# Designing a minibinder for a PilZ domain protein

Let us begin with an isoleucine on a strand of our target, a PilZ domain-containing protein from Shewanellaceae. Aromatic and aliphatic side chains of the starting minibinder, a helical design of 63 residues, gathered around it. Every structure and outcome here was computed, and none was measured.

The target: MPTTEKRRSTRIELDYLKVQLEWTDDNGLPRHQIVSCMDISQIGIRFECPFPFSLGSYVCITFNPGTDIAISVTGQVCRCATQALDTFHVALQINLEDAPQDFGEMN

The starting design: QSLVELLRELAKGVKSKEDFQQFLKQYQEMGKYPNLSPKEKEEFKKEFLKQFFEALRRLNEQQ

The predicted pose of the binder on its target:
């Protein structure tokens, strides 16, 4: 398989930025967890958490949770890498160019 | 000036990865504002996502 790199992905480290994850688990229960966001790029967000996610899972990430200016975006898990026994690095793919939360107009 | 105008001003200054990190730090400090109306909250959220993605796109194009 030839290696194909995405040229549109510049990574910016987010030095332990706390974000809130929200998702529905395999039992249909709503879950939420504060995790550390590792970095962000034009196409995705990576975070560290104490448990794995299945590829393709939908996860909502909220920045500045619990404030008047909290911002949420939704992505799909595209990578989940085990770093240690209880440490996973998870990547979400989101459309950062056209924010999913842009509700400016009814057309 | 409104919070949205401050946000635009900060985002326009983003020319480097360090600027983007500072932009997010300023955004976190704005979270200490206690008294936005529902309309003001919606306006801020819409503009933040716009500026956030535009800043990332600009930095990616510089690489």

That isoleucine was target I71. Binder helices 2 and 3 covered it and reached across target I12 and I40 to a loop bearing target T10. Each candidate was made from the template, meaning the best design so far. Residues belong to the binder unless I assign them to the target.

Candidate 1. With K to L at position 41 and K to R at position 46, both in helix 3, predicted affinity was far lower. K41 had formed a salt bridge with target D68, while K46 had no stable contact. Leucine cannot pair with that charge, which may have mattered, but no reliable complex emerged to inspect.

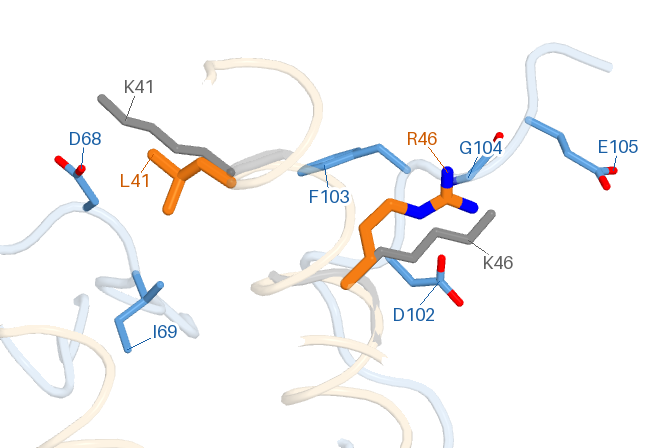
K to L at position 41 and K to R at position 46, overlaid on the earlier pose near target D68 and I69, with old side chains gray, new ones orange and target residues blue. The close-ups each come from a single predicted structure, whose polar contacts are dashed; a bond that most other predictions lack is treated as absent in the text.

Candidate 2. Combining P to T at position 34, L to Y at position 36 and K to F at position 45 sent computed binding sharply down. Loop residue P34 had grazed target D68, L36 had hydrogen-bonded to it through the backbone, and K45 had rested on target I71. The new rings may have fitted poorly, though their placement was uncertain.

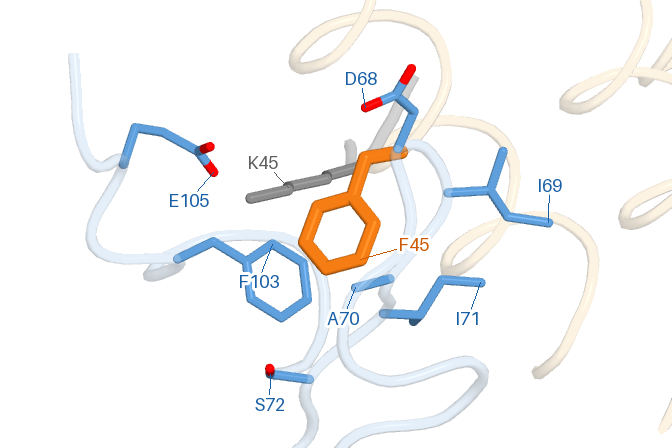
K to F at position 45, with target I69, A70 and I71.

Candidate 3. Q to M at position 21, Y to M at position 33 and L to A at position 49 scored far below the template. No dependable pose was found. Methionine could not reproduce the hydrogen bond from Q21, in helix 2, to the target E13 backbone, and alanine removed most of a side chain covering target I71. Loop residue Y33 had no steady partner.

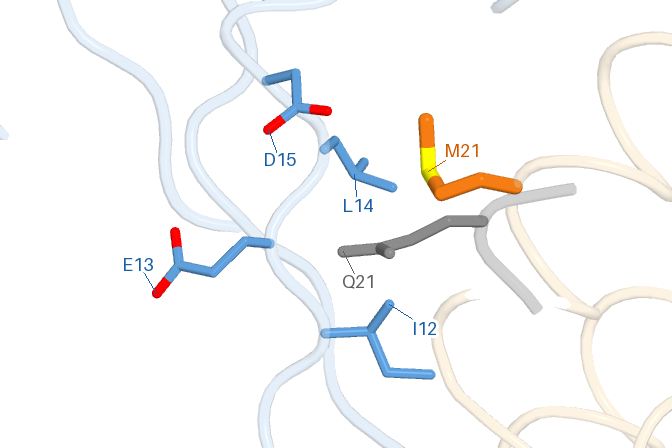
Q to M at position 21, with target I12, E13 and L14.

Candidate 4. After L to R at position 49 and L to Q at position 56, predicted affinity decreased greatly. R49 stayed against target I71 and added a hydrogen bond to the target S72 backbone. But where L56 had packed against target I12 and I40, polar Q56 only skimmed the surface, suggesting a cost in hydrophobic contact.

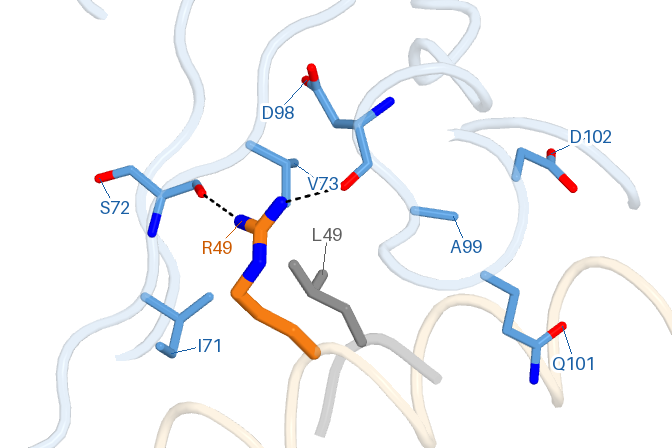
L to R at position 49, with target I71, S72 and D98.

Candidate 5. Q to E at position 21, M to F at position 30 and F to Y at position 53 gave lower predicted affinity. The binder shifted. Y53 reached further across the target, adding its V73 and I94, while F30, like M30, only brushed target I69. Hydrogen bonds to the backbone of target R11 and E13 disappeared, perhaps outweighing the extra packing.

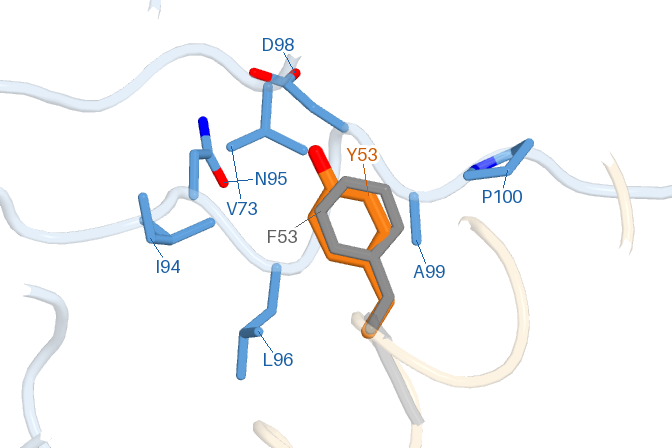
F to Y at position 53, with the old binder overlaid on the new pose near target V73, I94 and L96.

Candidate 6. Computed binding went down with K to W at position 45, K to H at position 46 and N to H at position 60. The binder docked differently, with W45 on target L14 and L17, and H46 on target I69 and I71. N60, late in helix 3, had hydrogen-bonded to target T10 and Q42, whereas H60 lay against target L96 and E97.

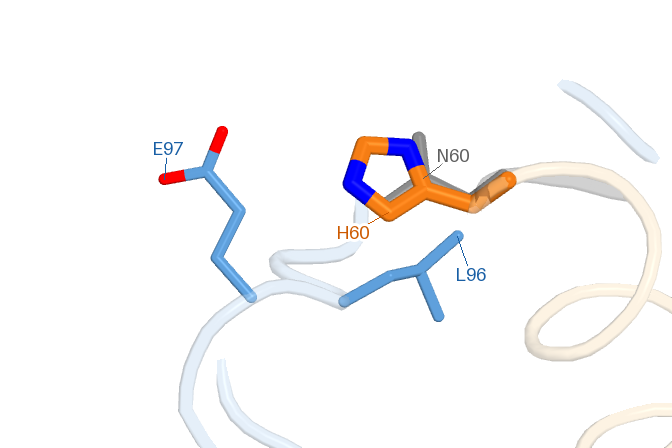
N to H at position 60, with the old binder overlaid on the new pose near target L96 and E97.

Candidate 7. Next came L to I at position 24, F to M at position 53 and N to I at position 60, and predicted affinity was much lower. L24 had touched target L14, and F53 had covered target L96 and P100. The new arrangement was unresolved, but isoleucine could not have supplied the side-chain hydrogen bonds of N60.

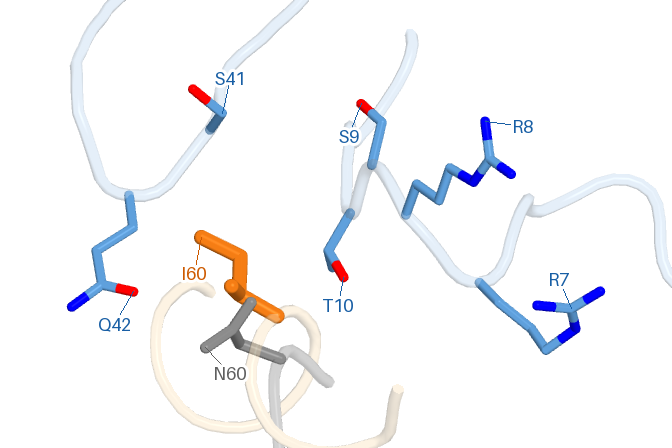
N to I at position 60, with target S9, T10 and Q42.

Candidate 8. L to A at position 36, F to Y at position 48 and L to A at position 56 scored far below the template. Lacking a trustworthy pose, we can only infer why: the alanines offered less surface to target D68, I12 and I40, and tyrosine brought a hydroxyl to the ring that had met nonpolar target I71.

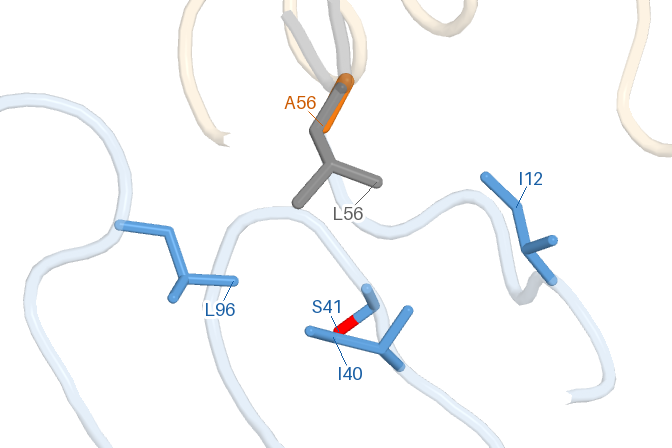
L to A at position 56, overlaid on the earlier pose near target I12 and I40.

Candidate 9. With Q to N at position 21, F to I at position 44 and L to K at position 49, predicted affinity was essentially unchanged. N21 kept the bond to target E13, and I44 still met target I69. K49 retained target I71 and bonded to the backbone of target S72 and D98, possibly offsetting contacts lost by L24 and L36. The starting design remained the template.

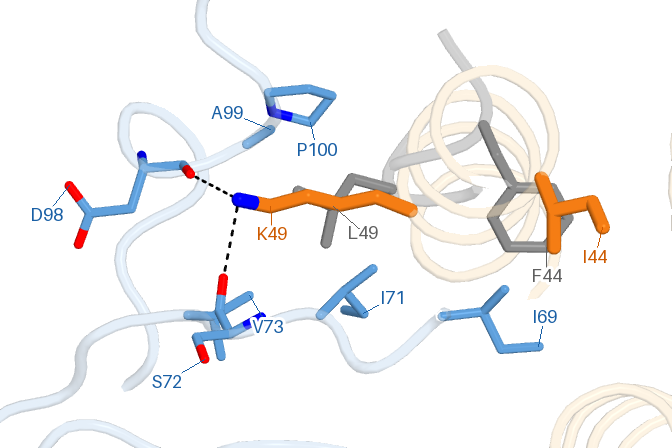
L to K at position 49 and F to I at position 44, with target I69, I71, S72 and D98.

Candidate 10. In helix 2, L to Y at position 24 and G to D at position 31 drove computed binding far down. The binder could not be placed reliably. Tyrosine may have been too bulky beside target L14, and aspartate added charge where glycine had just grazed target N64, T67 and I69.

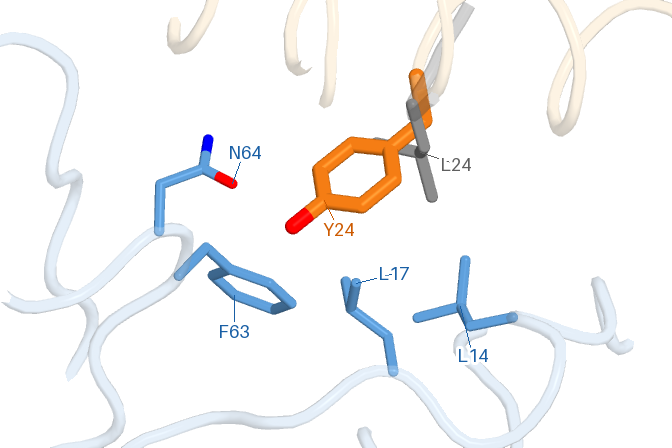
L to Y at position 24, with target L14, L17 and F63.

Candidate 11. K to R at position 41, F to V at position 53 and N to K at position 60 greatly decreased predicted affinity. No convincing complex formed. Arginine preserved the charge that had faced target D68, so the smaller valine, or a long lysine beside target T10, seemed the likelier cause.

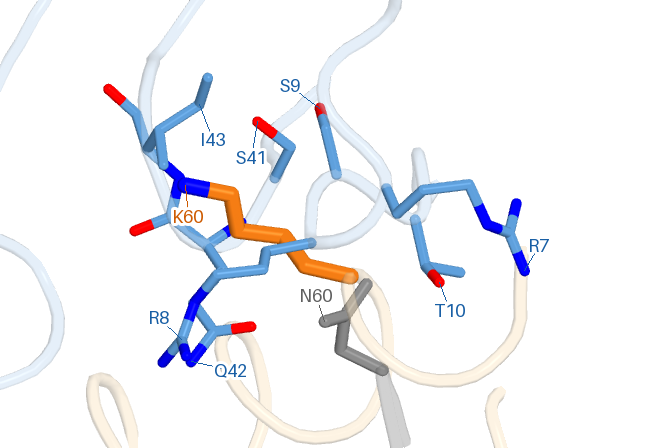
N to K at position 60, overlaid on the earlier pose near target R8, T10 and Q42.

Candidate 12. P to L at position 34 with L to M at position 59 scored far below the template. The pose shifted, L34 lost proline's faint contact with target D68, and M59 settled against target I12, which leucine had only brushed. These small changes did not explain so large a drop.

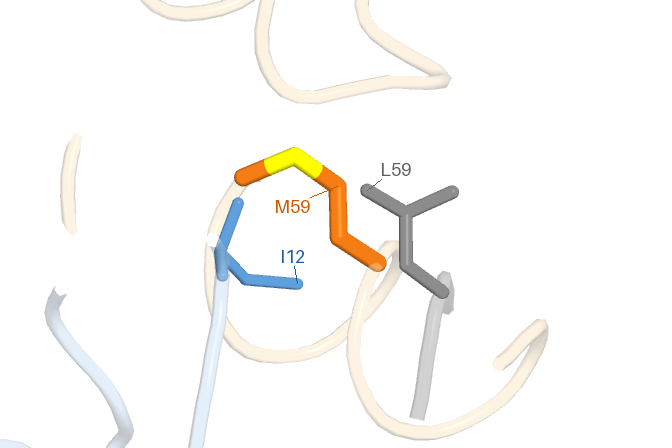
L to M at position 59, with target I12.

Candidate 13. For F to W at position 44, F to N at position 52 and N to Q at position 60, predicted affinity was far lower. The pose was uncertain. F44 had lain on target I69 and F52 on target I40, where a larger ring and a polar amide, respectively, may have fitted badly. Glutamine may also have overreached target T10.

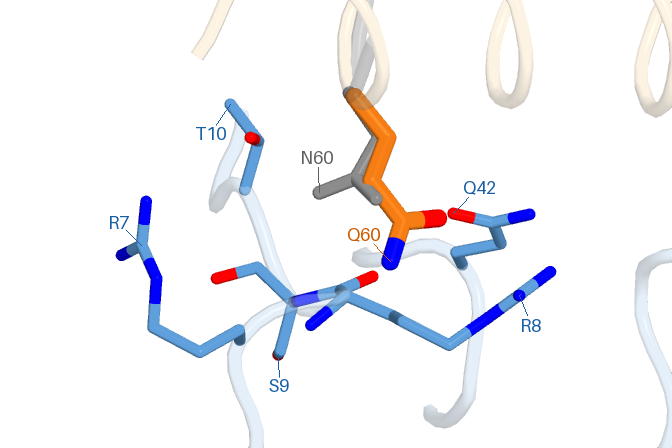
N to Q at position 60, overlaid on the earlier pose near target T10 and Q42.

Candidate 14. F to Y at position 20, Y to P at position 27 and L to F at position 59 took computed binding steeply down, leaving no clear pose. F20 and L59 had bordered target I12, and Y27 had hydrogen-bonded to the backbone of target F63, I69 and I71. Proline removed that side chain and probably disturbed helix 2.

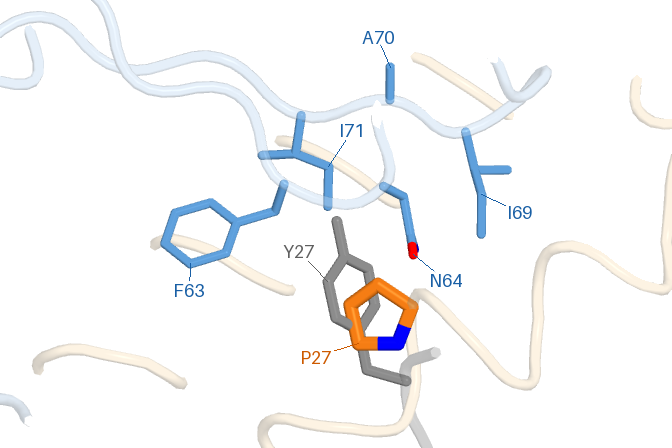
Y to P at position 27, with target F63, N64, I69 and I71.

Candidate 15. After F to Y at position 48, L to I at position 49 and N to V at position 60, predicted affinity decreased sharply. The first two altered side chains that had covered target I71, and valine lacked the amide for target T10. Beta-branched residues might also have weakened helix 3, but the modelled complex was too uncertain to tell.

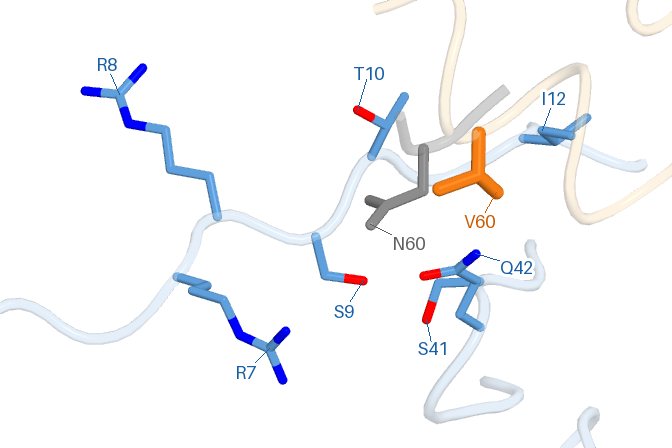
N to V at position 60, with target T10, I12 and Q42.

Candidate 16. L to P at position 3, L to K at position 49 and N to D at position 60 scored above the template. Position 3, in helix 1, had no steady target contact before or after. K49 kept target I71 and added a hydrogen bond to the target S72 backbone. D60 gave up target Q42, kept the bonds to target T10 and gained target S9; its negative charge may have suited this arginine-rich stretch. All three replacements entered the template.

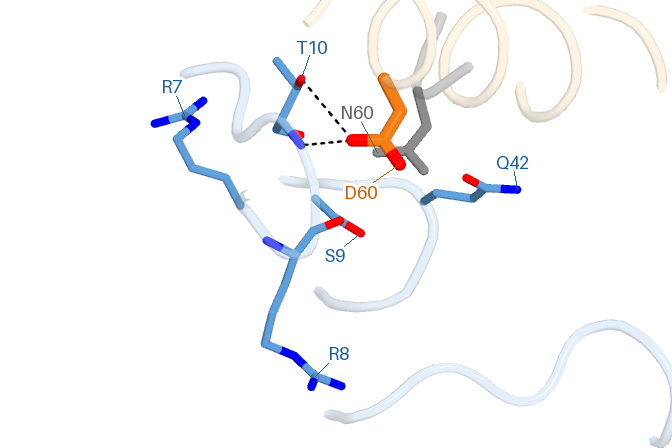
N to D at position 60, with target R7, R8, S9 and T10.

Candidate 17. With K to L at position 41 and F to M at position 52, predicted affinity was higher. L41 lay against target D68, as K41 had. This template already lacked the salt bridge, perhaps explaining the contrast with candidate 1. M52 only grazed the target, whereas F52 had met its I40 and F63. Although some contacts elsewhere were lost, F20 reached target I40, K45 bonded to the target A70 backbone and Q63 met target T10, so the benefit may have been indirect. Both replacements were kept.

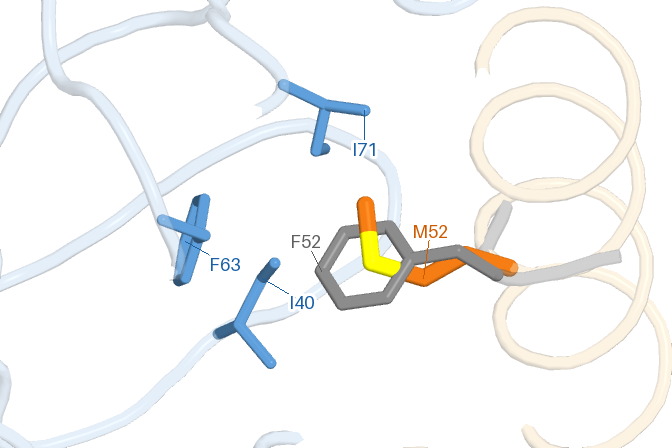
F to M at position 52, with target I40, F63 and I71.

Candidate 18. K to L at position 17, R to P at position 57 and D to N at position 60 sent computed binding far down. No reliable pose remained. Leucine could not replace the hydrogen bond from K17 to the target R11 backbone, proline may have bent helix 3 where R57 had met target Q42, and asparagine removed the charge beside target T10.

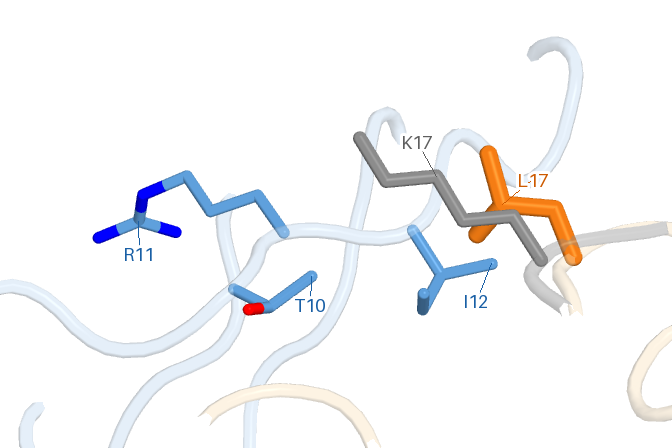
K to L at position 17, overlaid on the earlier pose near target T10, R11 and I12.

Candidate 19. Y to Q at position 27 and K to L at position 45 scored far below the template. Y27 and K45 had both packed against target I69 while bonding to the backbone of target I69 and A70, respectively. The new geometry was uncertain, but glutamine lacked the ring and leucine the amine, so probably neither could do both jobs.

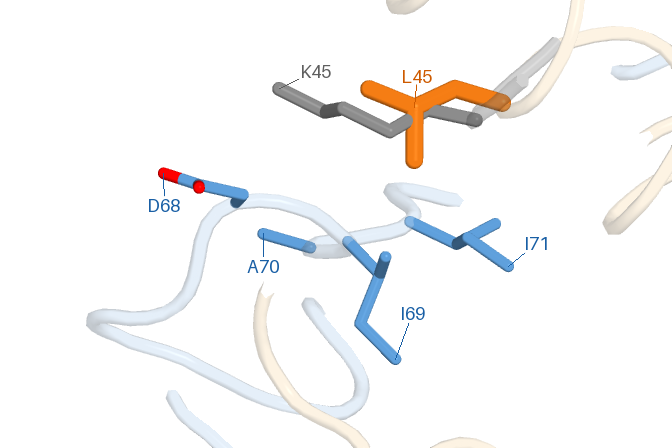
K to L at position 45, with target I69, A70 and I71.

The best design was candidate 17, whose predicted affinity was far higher than at the start. It carried P3, L41, K49, M52 and D60, and its interface was modelled with confidence.

The final sequence: QSPVELLRELAKGVKSKEDFQQFLKQYQEMGKYPNLSPKELEEFKKEFKKQMFEALRRLDEQQ

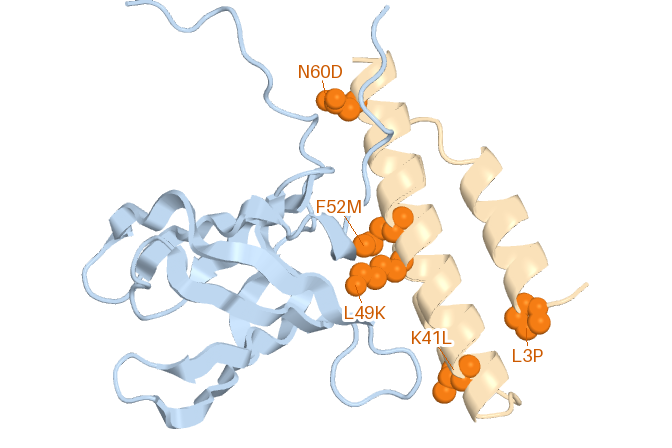
The whole final complex, with the target pale blue, the binder pale orange and side chains that differ from the start as orange spheres.

So what did this target want? Replacements always came in groups, so the lessons for single positions remain inferences. The predictions favored hydrophobic cover for the target's isoleucines: F20 on target I12 and I40, F44 on target I69, F48 on target I71, F53 on target V73 and I94, and L56 on target I40. Around them, they favored side chains that hydrogen-bonded to the target backbone: K17 to its R11, Q21 to its E13, Y27 to its I69, K45 to its A70, K49 to its S72 and the short, acidic D60 to its T10. Lysine and tyrosine seemed apt because they could pack and bond at once. L41 and M52 were favored together once P3, K49 and D60 were present.

The predictions disfavored candidates that removed Y27 or K45, added a hydroxyl to F48, made position 56 small or polar, put a hydrophobic or larger residue at position 60, or placed proline within the contacting helices.